User: A lone tyrosine stands out in the helical site on this target, an HPt domain-containing protein from Pseudoalteromonas. The binder is a nanobody.

Target: MFNPNTIQQLKDDVGVDVLTQLMQVFLTESTKLVEQLTAKSVQQSEIERLAHSLKSCARSYGADQLADIAADIENAAKSSPELAIIESKISLLSEVHKKTLNSLPKLN

Starting nanobody: EVQLVESGGGLVKPGGSLRLSCAASGFTSDFDNMFWFRQAPGKEREFVSAIDFDGYINYADSVKGRFTISRDNAKNSLYLQMNSLRAEDTAVYYCVTLKHSSSSPKFYWGQGTLVTVSS

This is the structural model for those sequences.
Amino acid sequence: MFNPNTIQQLKDDVGVDVLTQLMQVFLTESTKLVEQLTAKSVQQSEIERLAHSLKSCARSYGADQLADIAADIENAAKSSPELAIIESKISLLSEVHKKTLNSLPKLN
Amino acid sequence: EVQLVESGGGLVKPGGSLRLSCAASGFTSDFDNMFWFRQAPGKEREFVSAIDFDGYINYADSVKGRFTISRDNAKNSLYLQMNSLRAEDTAVYYCVTLKHSSSSPKFYWGQGTLVTVSS
């Protein structure tokens, strides 16, 4: 679930100990964004922004599958006012996020 | 060129308070995440706190309830209010930001400000 080239670039940048701590921050931040996107109370006007934020953070840490589904949600929110289409994209999000959390890379 | 400059470090007695500031320059206001890290003598760098552009906050367990992170996006500034300071909080404190990129994410670090907690 994580791009090995991106992970290696981050290891080279900050080292294993710092990256291990940053991966925990990423998991917490991405969980909050997923909870906001999947909340029944989410405002349609916020979906594009939340999806953009999730896409950006996931891509930066190499969680490419999570970033791709977030990009699909962002694009659907931009191009379609129809909530059912947006909701169908969001329905995939929790499973992809769970798989991403379960696939944390070995950093050593 | 991105620059981060910390200030507000100093010597304080246990139980005291300090407020750290970080001035950011040479970049746009589009930094998504800002962090405080610290490094005690002889130890590895340790995560302290994070805040994203929307104000979502994380703290390390060791500082929860004592430290408060905040940011002022109009001034490109990051702050850390440190209360109930303990000897184990003695460290160099670093302001850190992640510039998100689809091809080359990069962390930028300040030079650090020293906090000493001692009787």
């Amino acid at each position: 679930m994580f791009n090995p080239n991106t992970i290696q670039q981050l290891k080279d940048d900050v080292g294993v100990d710092v990256l291990t701590q940053l991966m925990q921050v990423f998991l917490t931040e991405s969980t909050k964004l997923v909870e906001q996107l999947t909340a029944k109370s989410v405002q349609q006007s916020e979906i594009e922004r939340l999806a953009h934020s999730l896409k950006s953070c996931a891509r930066s840490y190499g969680a490419d599958q999570l970033a791709d589904i977030a990009a699909d949600i962002e694009n659907a929110a931009k191009s379609s006012p129809e909530l059912a289409i947006i909701e169908s994209k969001i329905s995939l999000l929790s499973e992809v996020h769970k798989k991403t959390l379960n696939s944390l890379p070995k950093l050593n | 060129e991105v620059q981060l400059v910390e200030s507000g470090g100093g010597l304080v007695k246990p139980g005291g308070s300090l407020r750290l500031s970080c001035a950011a320059s040479g970049f746009t206001s589009d930094f998504d995440n800002m962090f405080w890290f610290r490094q005690a003598p002889g130890k590895e760098r340790e995560f302290v706190s994070a805040i994203d552009f929307d104000g979502y906050i994380n703290y390390a367990d060791s500082v929860k309830g004592r430290f408060t992170i905040s940011r002022d996006n109009a001034k490109n500034s990051l702050y850390l209010q440190m209360n109930s300071l303990r000897a184990e909080d003695t460290a160099v404190y670093y302001c850190v930001t992640l510039k998100h990129s689809s091809s080359s994410p990069k962390f930028y670090w300040g030079q650090g400000t020293l906090v000493t907690v001692s009787s």

How are the variants judged?

Reply: All structures and outcomes are computed rather than measured, by comparing predicted interfaces. Each variant is set against the parent sequence, the best design so far. Numbering runs sequentially along each chain, without an antibody scheme, and residues are the binder's unless marked as the target's.

User: Does H100M/F107N make a better or a worse binder?

Reply: A far worse one, by prediction. In the parent's CDR3, H100 hydrogen-bonds to target S60, while F107 nestles among target L10, V14, L22 and Y61 and bonds through its backbone to target D13. The variant cannot be placed reliably, so its contacts are unknown and neither substitution can be singled out.

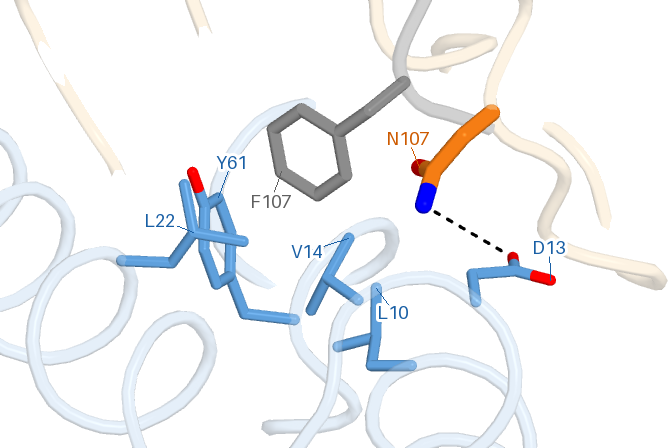
F107N beside target L10, D13, V14, L22 and Y61, with the old side chain gray, the new one orange and target residues blue. The close-ups each come from a single predicted structure, whose polar contacts are dashed; a bond that most other predictions lack is treated as absent in the text.

User: Does L98T/H100S/S102Q sacrifice binding strength?

Reply: No, predicted strength is preserved, and the parent stays. In CDR3, L98 rests against target S60 and Y61, whereas T98 only grazes S60. Position 100 trades its hydrogen bond for contact with target S56, and Q102 newly reaches target R59. Gains and losses may cancel.

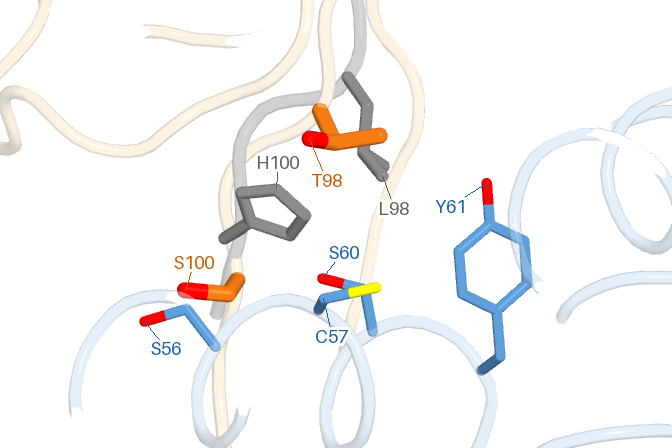
H100S and L98T with target S56, C57, S60 and Y61.

User: Estimate whether Y56Q/H100L/S102W improves, impairs or maintains binding.

Reply: It is expected to impair binding. Y56 in CDR2 lies across target T28, E29 and K32; glutamine instead meets target L33 and Q36. L100 touches target R59 but cannot keep histidine's hydrogen bond, and W102 finds no steady partner. The responsible substitution is unclear.

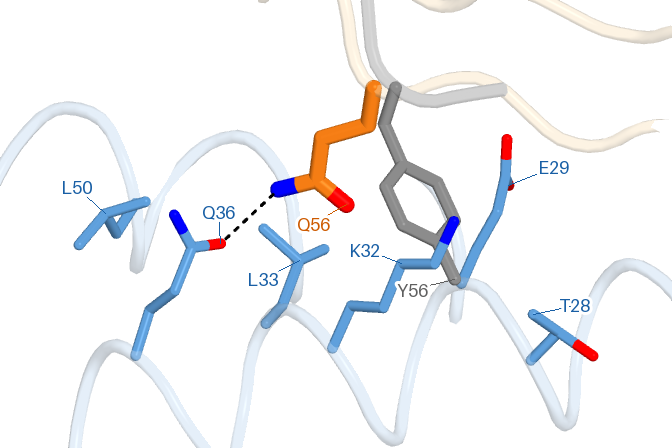
Y56Q with target T28, E29, K32, L33 and Q36.

User: Describe the change in predicted affinity from D54K.

Reply: Predicted affinity falls. D54 in CDR2 forms a salt bridge with target R49. Lysine still touches that arginine but brings a like charge, probably turning attraction into repulsion.

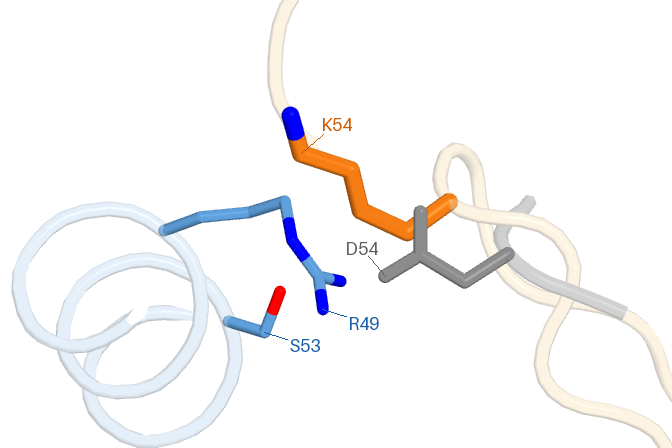
D54K with target R49 and S53.

User: Is the binder better or worse with Y56A/F107N?

Reply: Worse, as modelled. Alanine keeps only a faint touch on target E29, and N107 hydrogen-bonds to target D13 without replacing the ring's hydrophobic contacts. The binder shifts, and framework R45 loses target V14, V18 and Q21. Removing both aromatic rings may unsettle its seating.

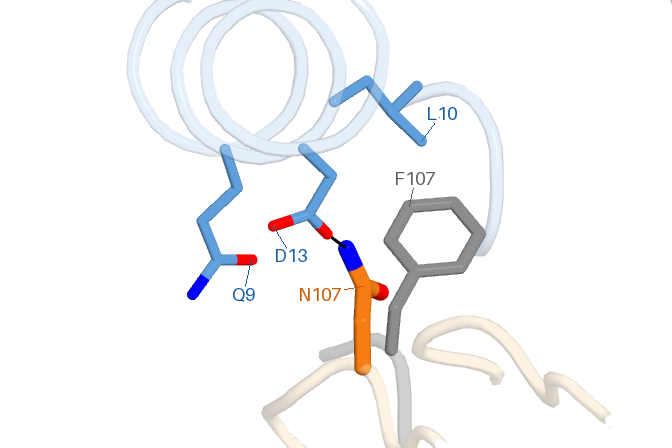
F107N with target Q9, L10 and D13, the old binder laid onto the new pose.

User: Does S101L/K106E/F107Y cost binding strength?

Reply: Yes, predicted strength drops sharply. In the parent's CDR3, S101 has no steady partner, K106 grazes target D13, and F107 covers a hydrophobic patch. Glutamate might repel that aspartate, or tyrosine's hydroxyl might fit poorly, but no dependable structure emerges to support either guess.

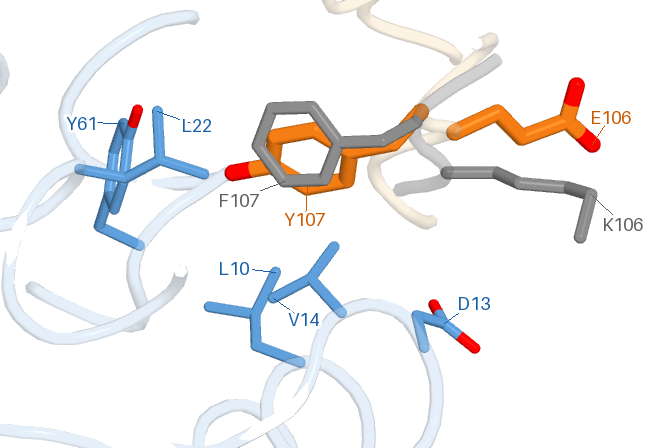
F107Y and K106E with target L10, D13, V14, L22 and Y61.

User: Is D52N/I57T/P105S likely to improve, impair or maintain binding?

Reply: Predicted binding improves, making this the parent sequence. In CDR2, N52 touches target E29 without aspartate's like charge, while position 57 still has no steady contact. In CDR3, proline leans on target T6, L10 and S60; serine keeps L10 and hydrogen-bonds to the S60 backbone, while its own backbone bonds to target Q9. Charge relief and the new bonds could both contribute.

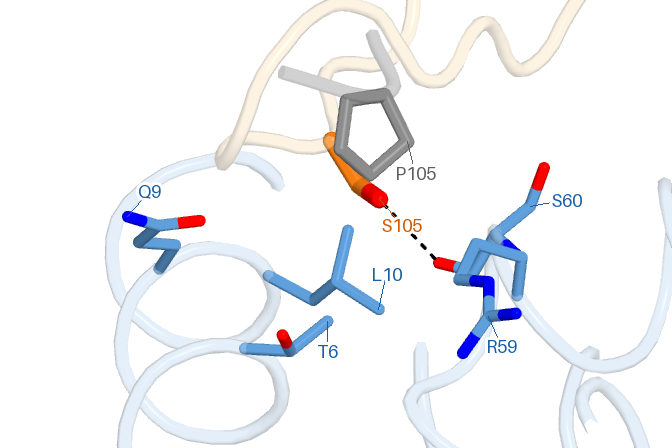
P105S with target T6, Q9, L10, R59 and S60.

User: How does predicted affinity respond to S105L?

Reply: Predicted affinity falls steeply. Leucine retains contact with target Q9, L10 and S60, but lacks the hydroxyl that bonds to the S60 backbone. L98 also loses target Y61. The spot seems to suit a compact residue.

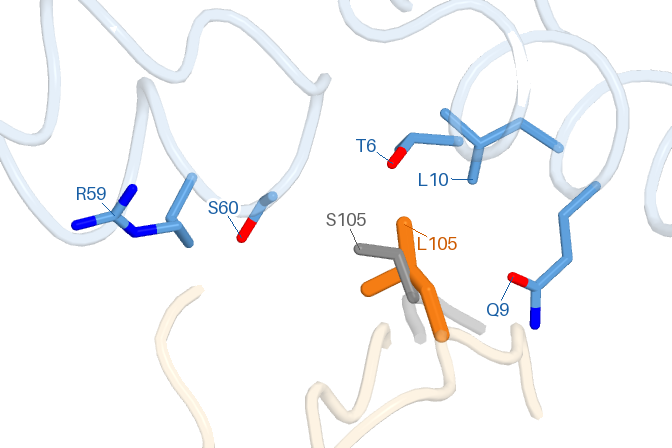
S105L with target T6, Q9, L10, R59 and S60.

User: Does N52F give a better or a worse binder?

Reply: A better one by prediction, and it becomes the parent sequence. Asparagine touches only target E29, whereas phenylalanine also reaches target V25, plausibly covering more nonpolar surface. Elsewhere, D32 gains hydrogen bonds to target H52 and S56, although D54 loses its salt bridge.

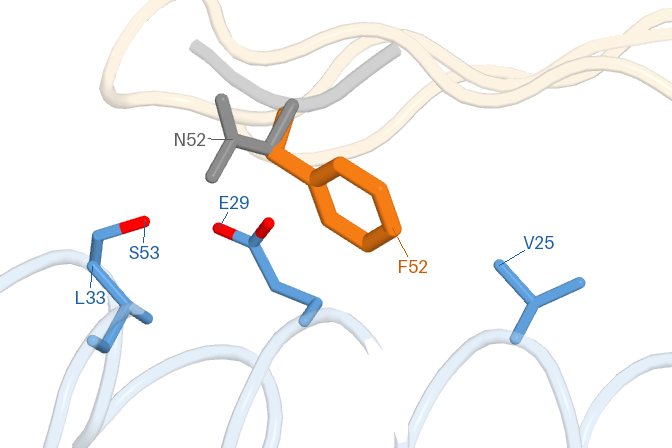
N52F with target V25, E29, L33 and S53.

User: Is binding strength sacrificed with S104Y?

Reply: No, computed strength is about the same, so the parent stays. S104 in CDR3 skims target Q9. Tyrosine makes fuller contact, but lying against that polar side chain apparently adds little.

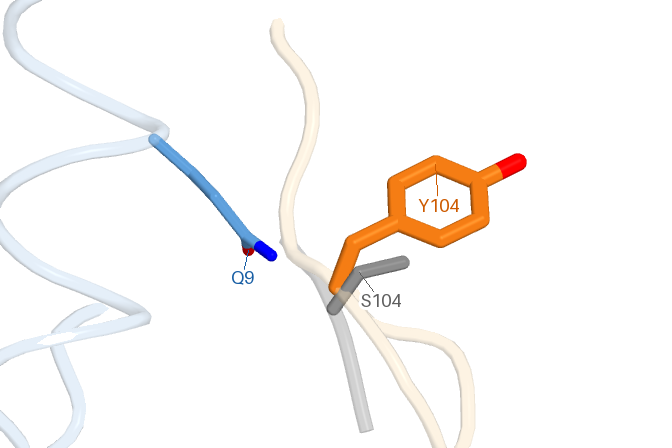
S104Y with target Q9.

User: Would D32Y/F35L/A50G improve, impair or maintain binding?

Reply: It is predicted to impair binding. In CDR1, Y32 still touches target S56 but loses aspartate's hydrogen bonds to target H52 and S56, and L35 scarcely reaches target L22, where phenylalanine sits snugly. G50 in CDR2 gives up a light touch on target V25. Any of these losses could matter.

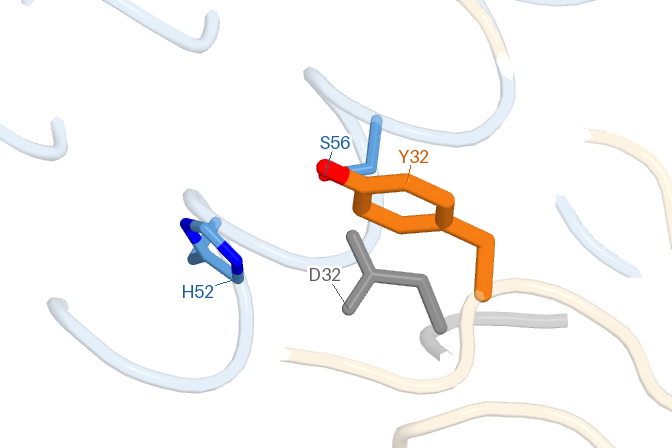
D32Y with target H52 and S56.

User: What happens to predicted affinity with S105L on the current parent?

Reply: Predicted affinity again falls steeply. Serine touches target L10 and S60 and bonds to the latter's backbone; leucine keeps only L10. The same result in two backgrounds strengthens the case for a small hydrogen-bonding side chain here.

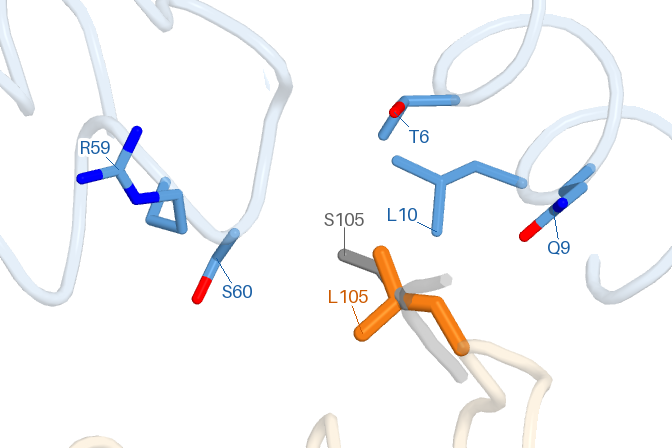
S105L with target T6, Q9, L10, R59 and S60.

User: Assess whether D54L makes the binder better or worse.

Reply: Worse, in the prediction. D54 sits near the like charge of target E29, but its backbone bonds to target R49 and S53. Leucine touches target R49, L50 and S53 without those bonds, and D32 loses its bond to target H52. The polar network seems to outweigh any charge relief.

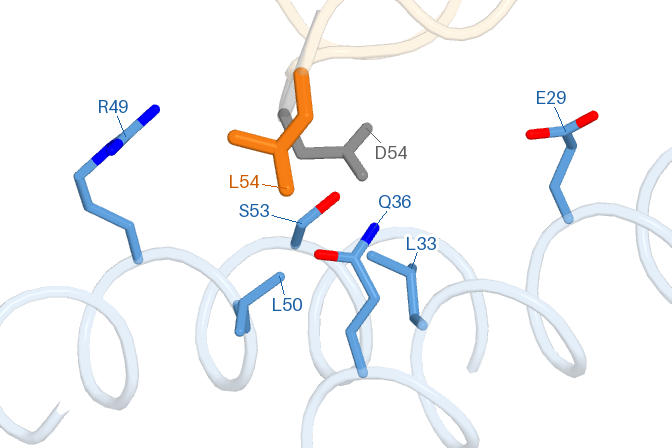
D54L with target E29, R49, L50 and S53.

User: Does S104E/S105D give up binding strength?

Reply: Yes, the modelled loss is large. E104, like serine, only brushes target Q9. D105 bonds to that glutamine through its backbone but loses target L10 and S60. A carboxylate may be unwelcome beside a leucine and a backbone carbonyl, though its effect is not isolated.

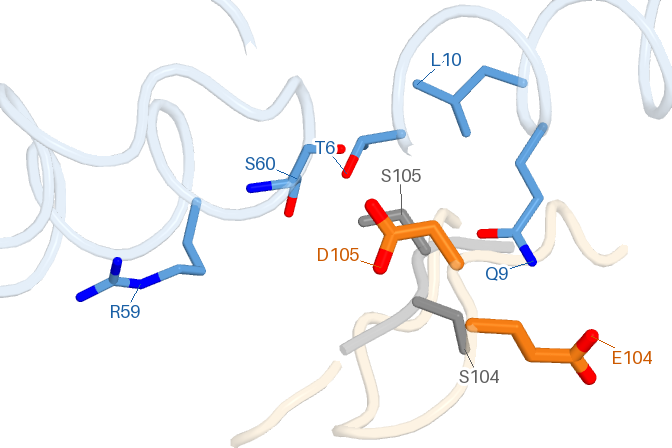
S105D and S104E with target T6, Q9, L10, R59 and S60.

User: Estimate the effect of Y56Q/F107T on binding.

Reply: Binding is expected to improve, and this becomes the parent sequence. Q56 keeps target E29 but releases target K32, which now bonds to the backbone of binder T57. T107 gives up target L10 and L22, keeps target V14 and the backbone bond to target D13, and adds another hydrogen bond to that aspartate. The new bonds may repay the lost ring contacts, but neither substitution earns the credit alone.

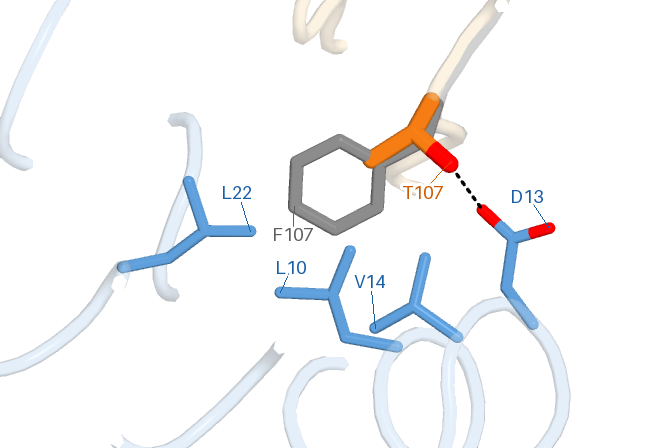
F107T with target L10, D13, V14 and L22.

User: Describe how A50M/F53S/D54L changes predicted affinity.

Reply: Predicted affinity falls. Within CDR2, M50 reaches target E29, but serine loses the ring's hold on target R49, H52 and S53. L54 touches target R49 and H52 in place of hydrogen bonding to target S53. This agrees with D54L alone, though the other substitutions may contribute.

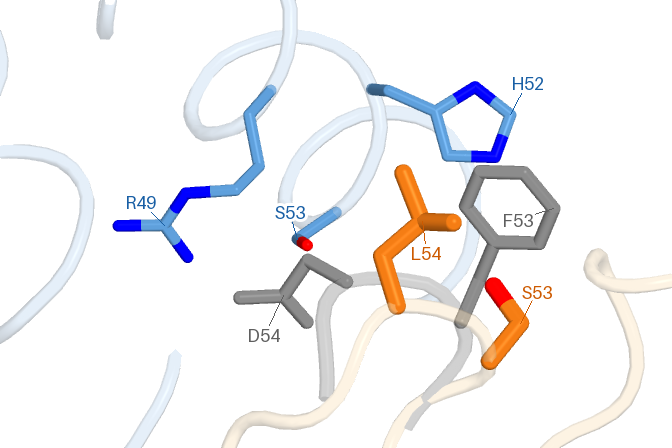
D54L and F53S with target R49, H52 and S53, the old binder laid onto the new pose.

User: Does L98Y leave a better or a worse binder?

Reply: A far worse one, as computed. Leucine fits against target S60 and Y61, while tyrosine keeps only S60, and binder N58 loses target V25. The ring may be too bulky, since the smaller threonine is tolerated in an earlier combination despite also losing target Y61.

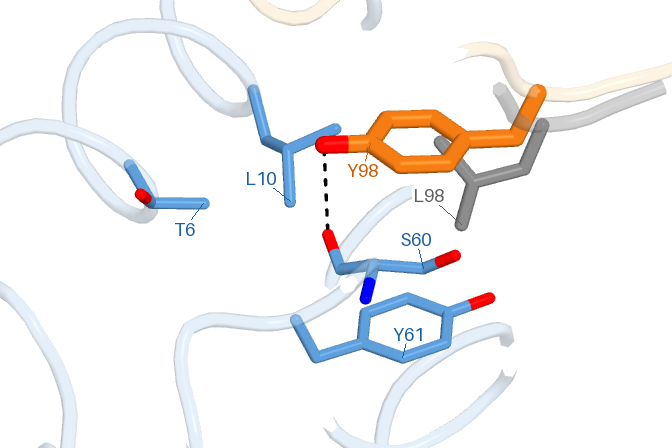
L98Y with target T6, L10, S60 and Y61.

User: Which design is best overall?

Reply: The one carrying D52F/Y56Q/I57T/P105S/F107T. It is predicted to bind far better than the start, with a confidently modelled interface.

Its sequence: EVQLVESGGGLVKPGGSLRLSCAASGFTSDFDNMFWFRQAPGKEREFVSAIFFDGQTNYADSVKGRFTISRDNAKNSLYLQMNSLRAEDTAVYYCVTLKHSSSSSKTYWGQGTLVTVSS

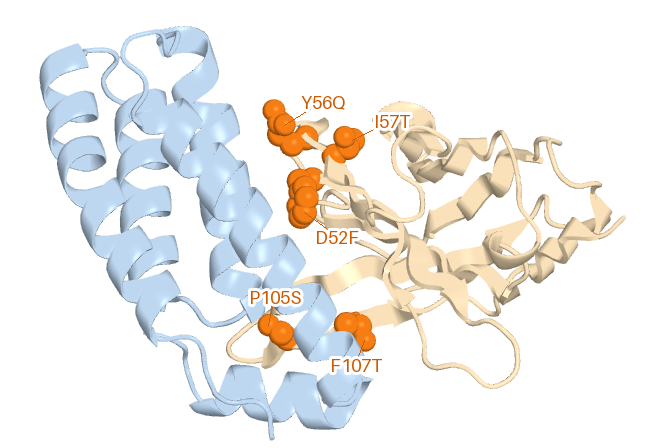
The whole final complex, target pale blue and binder pale orange, with side chains that differ from the start as orange spheres.

User: What does this target want from a binder?

Reply: The predictions favor a hydrophobic center bordered by hydrogen bonds. Aromatic F35, F37, F47, F52 and W109 cover target V18, L22 and V25, though only F52 is supported by a single substitution. Framework R45, never varied, bonds to target V14 and Q21.

Around that center, they favor aspartates at 32 and 54 for bonding to target S56 and S53, a ring at 53 against target R49 and H52, and leucine at 98 beside target Y61. Small hydroxyl side chains suit 105, at the backbone of target S60, and 107, at target D13, although T107 is seen only together with Q56.

They disfavor lysine or leucine at 54, tyrosine at 98, leucine at 105 and an acidic pair at 104 and 105. Asparagine or tyrosine at 107 also deserves caution, though that evidence comes only from combined substitutions.